The starting design was a nanobody that sat across a helix and a neighboring strand of its target, a DUF4936 family protein from Ideonella.

Target sequence: MSHESPADAPSPGRLAAEWFIYYQIATADLPQALEAVIGFQQRLQQDWPGLSARVLQRLEASGTAAGRLTLMEIYRFTPRAPASVKARANLDFDTALAEAARDVQPWLQGPRHVESFVPCAS

Starting nanobody: DVQLVESGGGLVQAGGSLRLSCAASGFAVKDHIMYWGRQAPGKGREWVSGIDTDGDEKYYASSVKGRFTISRDNAKNTLYLQMNNLKPEDTALYYCATIIEDAALGGNLILYWGQGTQVTVSS

Co-folded model of the target and the binder:
């Protein structure tokens, strides 16, 4: 039983994917959680040439629940990243992100959401 | 340039008190959540206390609650930690910290730490 067919070829859009990961943490734990995220983002950038990694805090409306905040991690590969790395990322990067997330797990207050998007103009 | 400079550490007997100061420059303390942390020899960093941007919410590790009080003076751009009833296990390098958005990197959060001030509690 074999095979691959031309229909299995990766589409060009998957090579430009961007990953968005968000979750809540206790406000008091923000420095510990952020230190963990910065640490594993640096390791990911060493392992995945051309990776751009960011961590942001959700802008909260007045009157949001005290004691919690939302972090957003954003990943994408820059245009100068090797094409082979981008192709590999569309297959394996979700796994790499899940493994790195163990470092922030102690501070999560609820589920970790993972969403992937591609640019509309391709 | 963001800078955090701690002072007020020293040697104190168990049961004693110290007041730490953290002079901030390059940003306004009132606009950021401020934290105290500590690191004992051979151990990882431990978060001790935090104070939110409104100044009305204060956070403490269970090991220091009831003994330590965080406060700030926005006019002096300075963060404080009042430490009472000190114990030998409070011996550590104490540092203040904050998290600032790096506009040059599209809003990434950057964790800044001071160099720290040594607190030594003798039994």
């Amino acid at each position: 039983m074999s095979h691959e067919s031309p229909a299995d070829a990766p589409s060009p859009g998957r090579l430009a994917a961007e990953w968005f990961i968000y979750y809540q943490i206790a406000t008091a734990d923000l420095p510990q959680a952020l230190e963990a995220v910065i640490g594993f983002q640096q390791r990911l950038q060493q392992d995945w040439p051309g990776l751009s990694a960011r961590v942001l805090q959700r802008l909260e409306a007045s009157g949001t629940a005290a004691g919690r905040l939302t972090l957003m991690e954003i990943y994408r590969f820059t245009p100068r990243a090797p094409a082979s790395v981008k192709a590999r990322a569309n297959l394996d990067f979700d796994t790499a992100l899940a493994e790195a997330a163990r470092d922030v797990q102690p501070w999560l207050q609820g589920p970790r959401h993972v969403e992937s998007f591609v640019p509309c103009a391709s | 340039d963001v800078q955090l400079v701690e002072s007020g550490g020293g040697l104190v007997q168990a049961g004693g008190s110290l007041r730490l100061s953290c002079a901030a420059s390059g940003f306004a303390v009132k606009d950021h959540i401020m934290y105290w942390g500590r690191q004992a020899p051979g151990k990882g960093r431990e978060w001790v206390s935090g104070i939110d941007t409104d100044g009305d919410e204060k956070y403490y590790a269970s090991s220091v609650k009831g003994r330590f009080t965080i406060s700030r003076d926005n006019a002096k751009n300075t963060l404080y930690l009042q430490m009472n009833n000190l114990k030998p296990e409070d011996t550590a390098l104490y540092y203040c910290a904050t998290i600032i958005e790096d506009a040059a990197l599209g809003g990434n959060l950057i964790l800044y730490w001071g160099q720290g001030t040594q607190v030594t509690v003798s039994s």

Residues are numbered sequentially along each chain, without an antibody numbering scheme. All structures and binding effects described here came from computation rather than experiment.

The binder's Tyr35 (CDR1), Tyr59 (CDR2), Trp47 (framework), Ile99 and Leu111 (both CDR3) covered the target helix, where framework Arg45 formed a salt bridge with target Glu35. CDR3 also ran along the target strand, hydrogen-bonding to it through Gly106, Asn108 and Leu109. This design was the first template, meaning the best design so far, on which each mutant was built.

Y35S/Y59L/L109Y altered both parts of the interface. Tyr35 had hydrogen-bonded to the backbone of target Thr27, Tyr59 had rested on Thr27 and Ala28, and Leu109 had packed against Leu34, Leu56 and Gln57. Predicted binding was reduced, and no reliable pose emerged. Lost aromatic packing or crowding at position 109 could have been responsible.

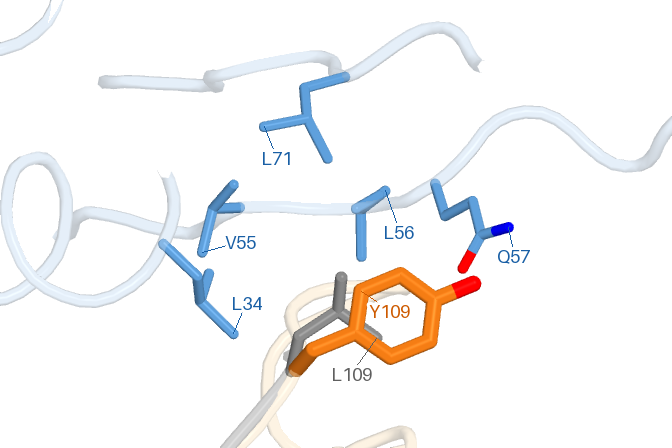
L109Y is overlaid on the template's pose, with the old side chain gray, the new one orange, and target Leu34, Val55, Leu56, Gln57 and Leu71 blue. Only one of the repeated predictions is pictured each time, with dashes for its possible hydrogen bonds; the text follows the consensus of the predictions, so the two can differ.

D102N neutralized a CDR3 aspartate that had no lasting contact with the target. Predicted binding was essentially unchanged. The asparagine made none either, suggesting that this charge mattered little.

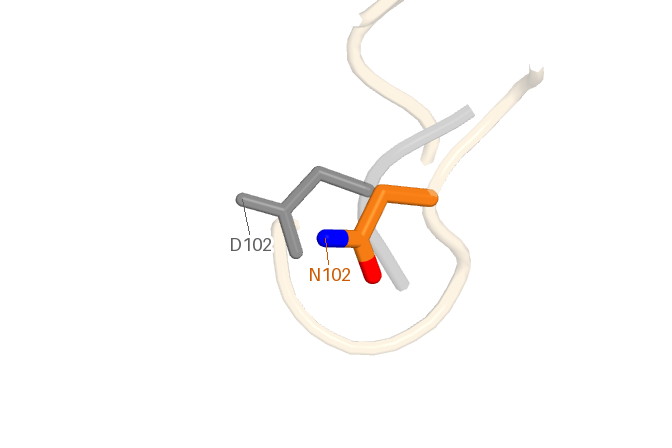
D102N is shown with no target residue near enough to draw.

Y35W/Y59W/N108E enlarged both helix-facing tyrosines and replaced Asn108, which had hydrogen-bonded to target Arg54 and the Ala53 backbone. Predicted binding was greatly reduced, and the binder could not be placed with confidence. Glutamate might seem a natural partner for arginine, but any benefit may have been outweighed by the bulky tryptophans.

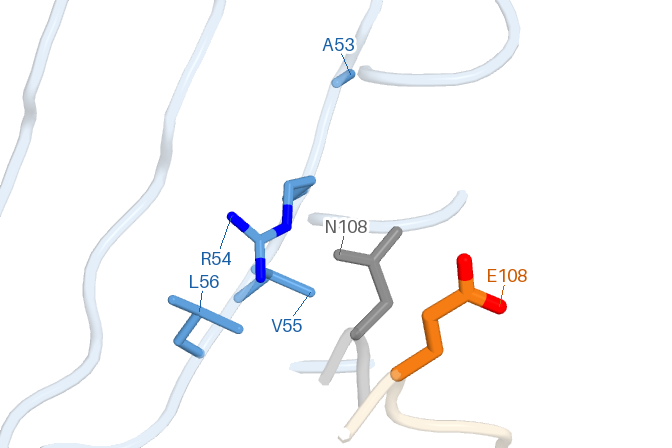
N108E is overlaid on the template's pose beside target Ala53, Arg54, Val55 and Leu56.

I99V/E101P/I110V changed CDR3, where Ile99 had packed against target Leu30 and Leu34, Ile110 had grazed Leu34, and Glu101 had lacked a steady partner. Predicted binding improved, and this mutant became the template. Val99 kept both leucine contacts, while Pro101 and Val110 made no consistent contact. Elsewhere, binder Ile33 gained packing on target Thr27, Trp47 gained packing and a hydrogen bond with Glu35, and Asn108 lost its hydrogen bond to Arg54. Smaller side chains and a stiffer loop may have seated the binder better, though no mutation was tested alone.

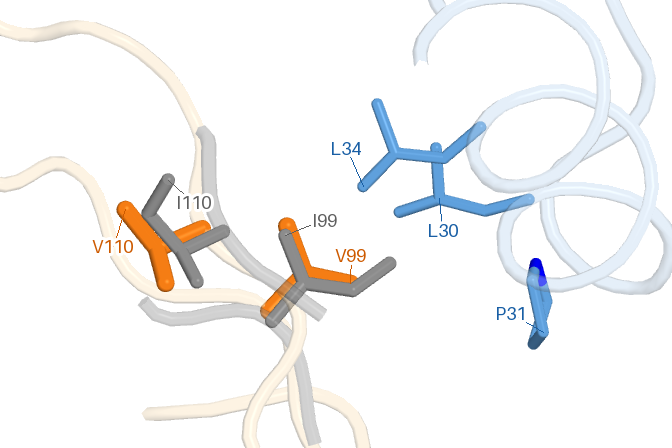
I99V and I110V are shown with target Leu30, Pro31 and Leu34.

Y35F/V99W/L111Y removed the hydroxyl of Tyr35, the partner of target Thr27, and enlarged Val99 and Leu111, which lay against the helix leucines and Glu35 respectively. Predicted binding was sharply reduced, with no dependable pose. A lost hydrogen bond and crowding against the helix were both plausible causes.

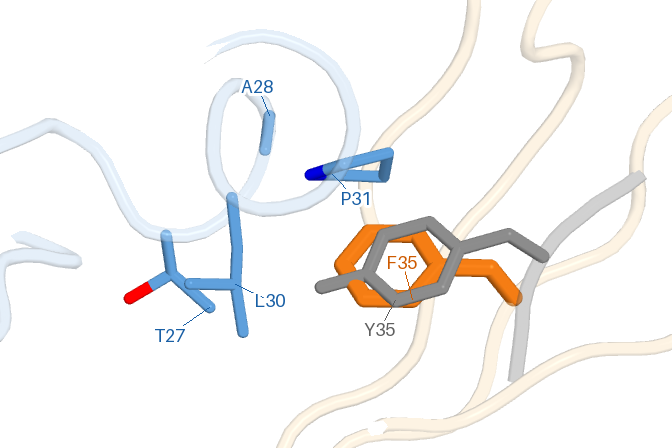
Y35F is shown with target Thr27, Ala28, Leu30 and Pro31.

I33L/Y35L/L109Q replaced the CDR1 residues on target Thr27, along with Leu109, whose backbone paired with Val55. Predicted binding was much reduced. The binder moved, putting Leu33 on target Ser84, Leu35 on Ala87 and Leu91, and Gln109 on Leu15. These contacts probably reflected loss of the original fit more than a useful second site.

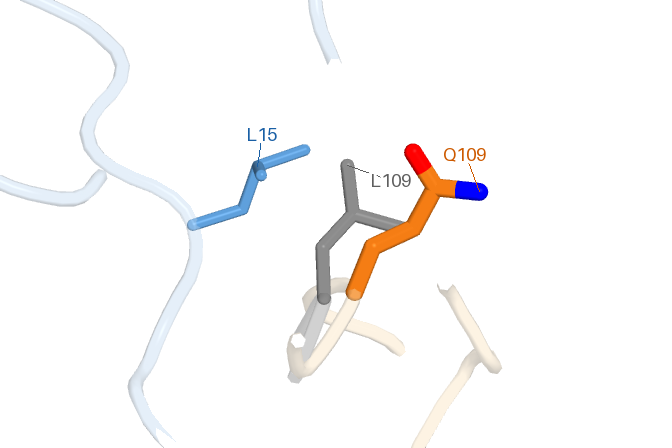
L109Q is shown beside target Leu15, with the template overlaid on the mutant's pose.

K58T replaced a CDR2 lysine that had no stable target contact. It left predicted binding about unchanged and was not kept. Threonine likewise found no partner, although its neighbor Tyr59 belonged to the interface.

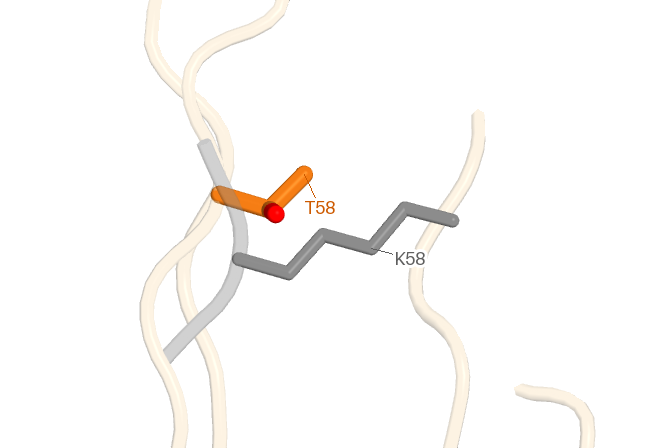
K58T is shown with no target residue within drawing range.

I33V/K58T/D102N trimmed Ile33, which touched target Thr27, and repeated the two mutations at noncontacting positions. Predicted binding improved, and all three entered the template. Val33 still touched Thr27, while binder Tyr35 gained packing on Ala28 and Trp47 lost its packing on Glu35. Because K58T and D102N had each been neutral alone, I33V was the likeliest contributor, although a combined effect remained possible.

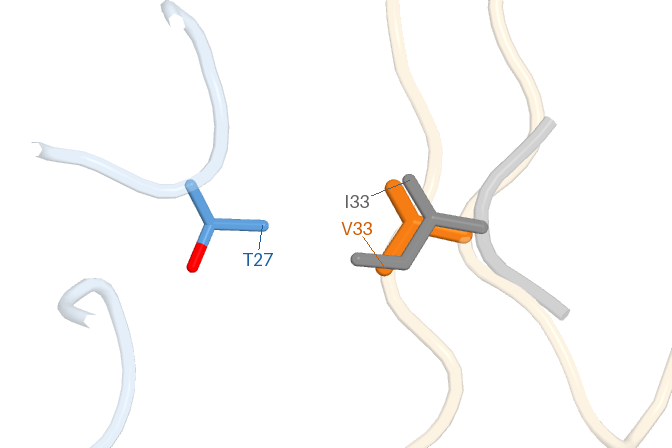
I33V is shown beside target Thr27.

L109V shortened the side chain that lay among target Leu34, Val55, Leu56 and Gln57. This reduced predicted binding. Valine preserved the backbone hydrogen bond and the packing on Leu34 and Val55, but no longer reached Leu56 or Gln57. Leucine's extra length apparently helped it span helix and strand.

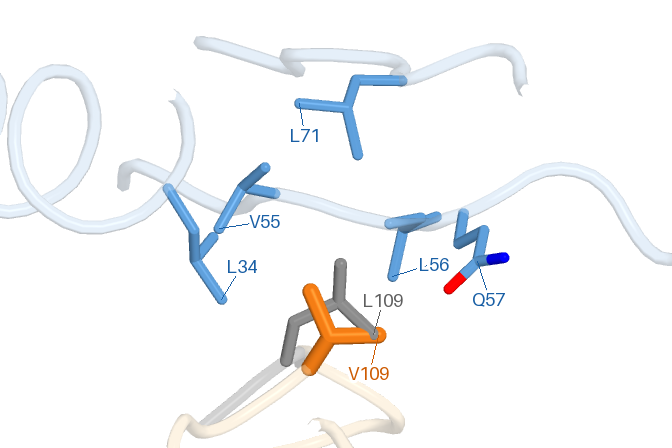
L109V is shown with target Leu34, Val55, Leu56, Gln57 and Leu71.

V99F/N108Y/L109S replaced Val99 on the helix leucines, Leu109 between helix and strand, and Asn108, which by then lay on target Arg54 and hydrogen-bonded to the Val55 backbone. A large reduction in predicted binding followed, and the pose was uncertain. Serine probably gave up leucine's hydrophobic packing, and the new rings may have lacked room.

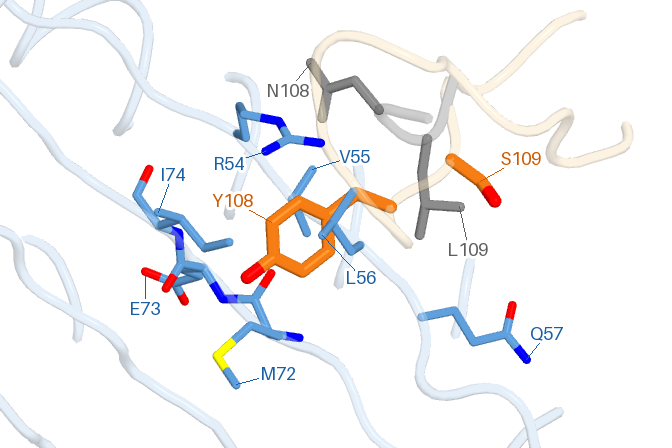
L109S and N108Y are overlaid on the template's pose near target residues including Arg54, Val55, Leu56 and Gln57.

Y35M/L105D/G107V changed Tyr35, on target Thr27, Ala28 and Pro31, and two CDR3 residues that brushed the strand around Arg54. Predicted binding was greatly reduced. In a different pose, Met35 lay on target Ala87 and Leu91, Asp105 skimmed Ala121 and Ser122, and Val107 had no steady partner. Losing the tyrosine's anchoring or the glycine's flexibility could have explained the move.

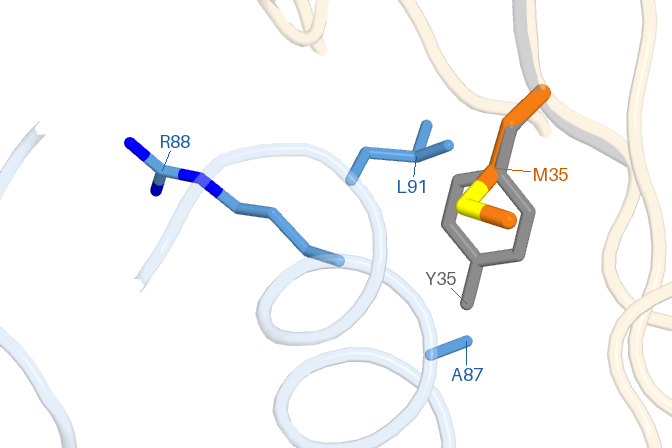
Y35M is shown with target Ala87, Arg88 and Leu91, with the template overlaid on the mutant's pose.

V33I/G106E/L109G restored isoleucine beside target Thr27, replaced Gly106, whose backbone hydrogen-bonded to Arg54, and removed the Leu109 side chain from between helix and strand. Predicted binding was strongly reduced, leaving no trustworthy pose. Since even valine had fallen short at 109, glycine there was a likely cause.

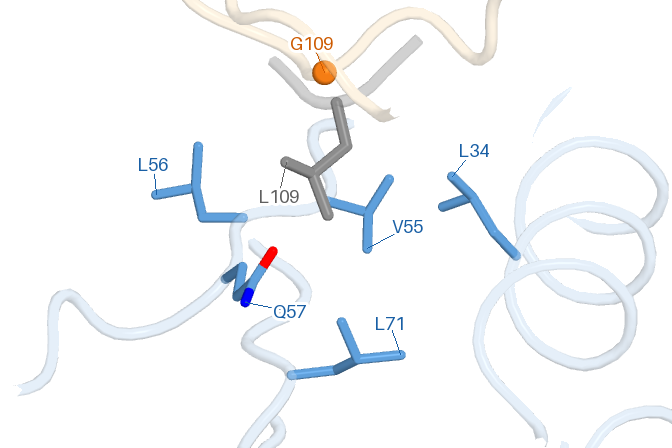
L109G is shown with target Leu34, Val55, Leu56, Gln57 and Leu71.

Y59T removed the CDR2 ring that covered target Thr27 and Ala28. Predicted binding was reduced. Threonine touched only Ala28, suggesting that the start of the helix was better served by tyrosine's broad face.

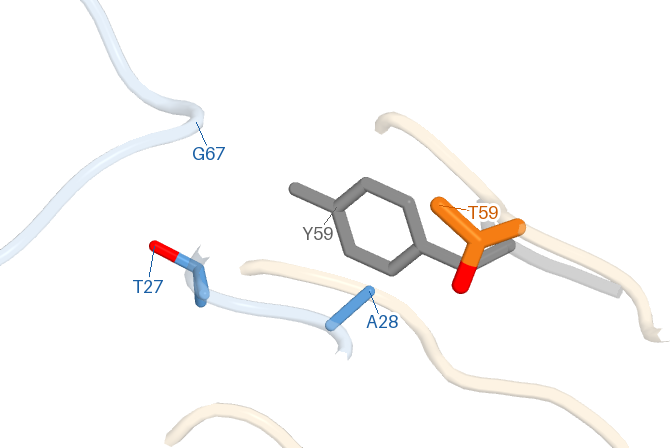
Y59T is shown with target Thr27, Ala28 and Gly67.

N108Q lengthened the amide side chain that rested on target Arg54, at a position hydrogen-bonded to the Val55 backbone. Predicted binding improved, making this mutant the template. Glutamine had the same partners, so the contacts alone did not explain the gain. Its extra methylene may have allowed a more relaxed geometry.

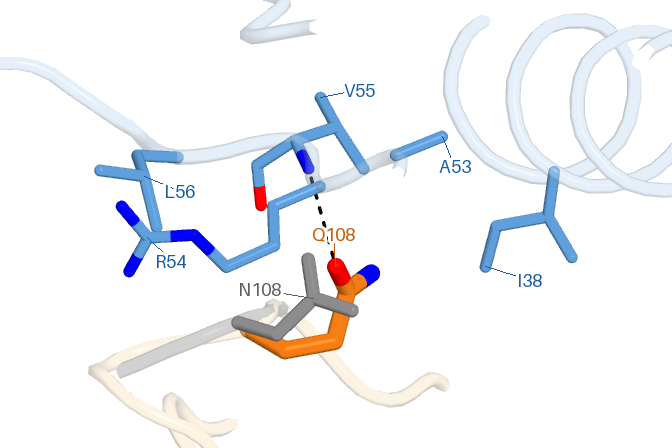
N108Q is shown with target Ile38, Ala53, Arg54, Val55 and Leu56.

V33H/Y35H/G106S put histidines at the CDR1 positions facing target Thr27 and replaced the glycine bonded to Arg54. Predicted binding was much reduced, and no convincing placement was found. Histidine probably matched neither valine's nonpolar surface nor tyrosine's reach, and serine may have restricted the loop.

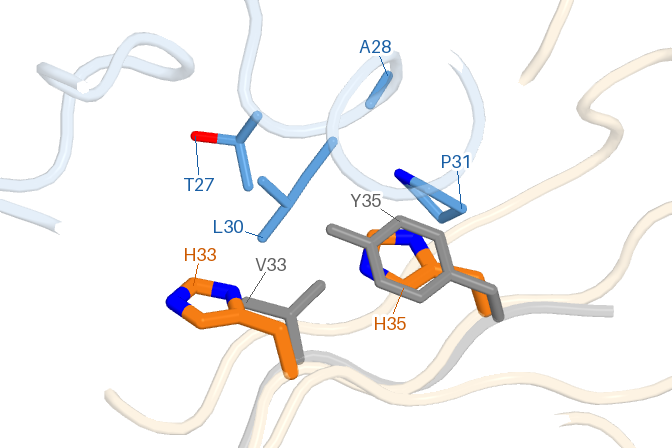
Y35H and V33H are shown with target Thr27, Ala28, Leu30 and Pro31.

G107Q/L109I/L111F changed Gly107, which lightly touched target Val55 and Leu56, Leu109 between helix and strand, and Leu111 on Glu35. Predicted binding was greatly reduced. Phe111 spread over target Pro31, Leu34, Glu35 and Ile38, and binder Trp47 regained packing on Glu35. However, Ile109 lost Leu56, Gln107 only grazed it, and Tyr35 lost Ala28. Broader helix contact apparently did not make up for a poorer fit elsewhere.

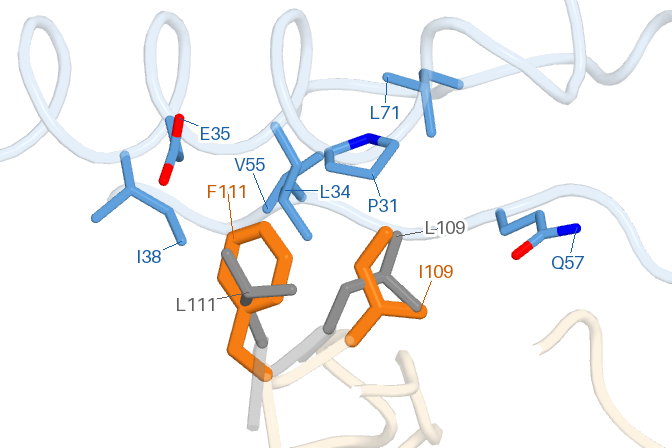
L109I and L111F are shown with target residues including Pro31, Leu34, Glu35, Ile38 and Val55.

V33T/Y35L/V99Y altered the residues lining the target helix from Thr27 to Leu34. These mutations sharply reduced predicted binding and left the pose unresolved. Leucine had no hydroxyl to offer the Thr27 backbone, and tyrosine was probably too large for position 99.

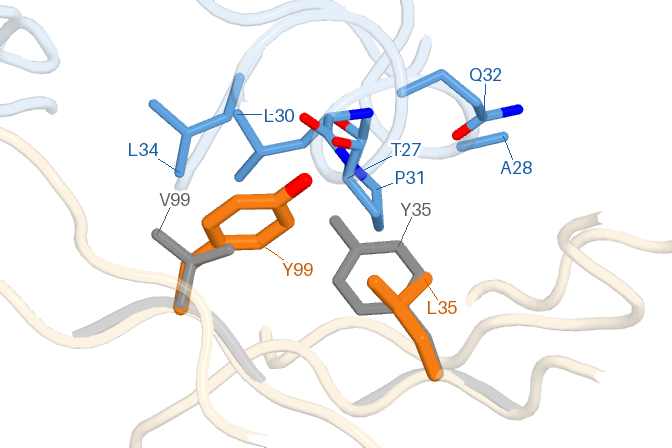
V99Y and Y35L are overlaid on the template's pose near target residues including Thr27, Leu30, Pro31 and Leu34.

D52S/G106W/L111W replaced CDR2 Asp52, in marginal contact with target Thr27, along with Gly106 at Arg54 and Leu111 at Glu35. Predicted binding was heavily reduced, and no reliable complex was obtained. The tryptophans may have distorted CDR3 or crowded the helix.

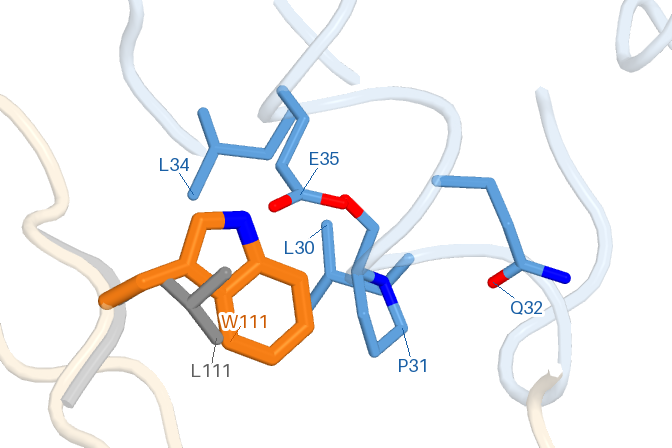
L111W is overlaid on the template's pose beside target Leu30, Pro31, Gln32, Leu34 and Glu35.

The best design carried I33V/K58T/I99V/E101P/D102N/N108Q/I110V. Its interface was confidently modelled, and its predicted binding was greatly improved over the start.

Final nanobody: DVQLVESGGGLVQAGGSLRLSCAASGFAVKDHVMYWGRQAPGKGREWVSGIDTDGDETYYASSVKGRFTISRDNAKNTLYLQMNNLKPEDTALYYCATVIPNAALGGQLVLYWGQGTQVTVSS

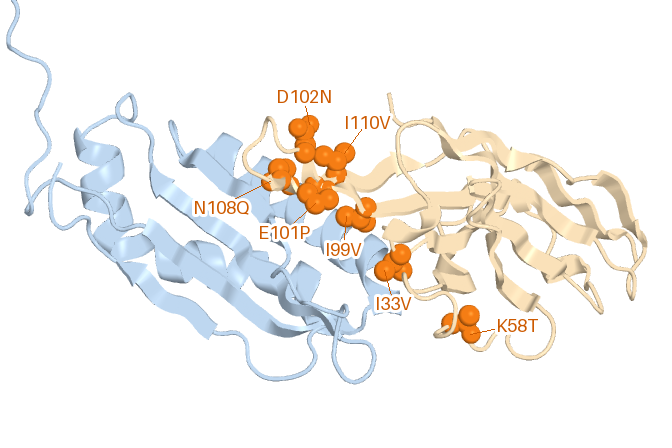
The final complex is shown with the target pale blue, the binder pale orange and the mutated side chains as orange spheres.

Along the target helix, the predictions favored a binder with tyrosine at 35 to hydrogen-bond to the Thr27 backbone, a broad ring at 59, and compact valines at 33 and 99. Binder Trp47 covered target Pro31 and Gln32, and Arg45 and Leu111 met Glu35, though neither framework residue was varied. Along the strand, they favored glycine at 106, glutamine at 108 beside target Arg54, and leucine at 109, pairing with the Val55 backbone while reaching Leu34, Leu56 and Gln57.

Single mutations supported the preferences at 59, 108 and 109, and argued against shorter side chains at those positions. The other cautions were less certain because they came from combined mutations: the predictions disfavored replacing Tyr35, placing aromatic rings at 99 or 111, and adding side chains to Gly106 or Gly107.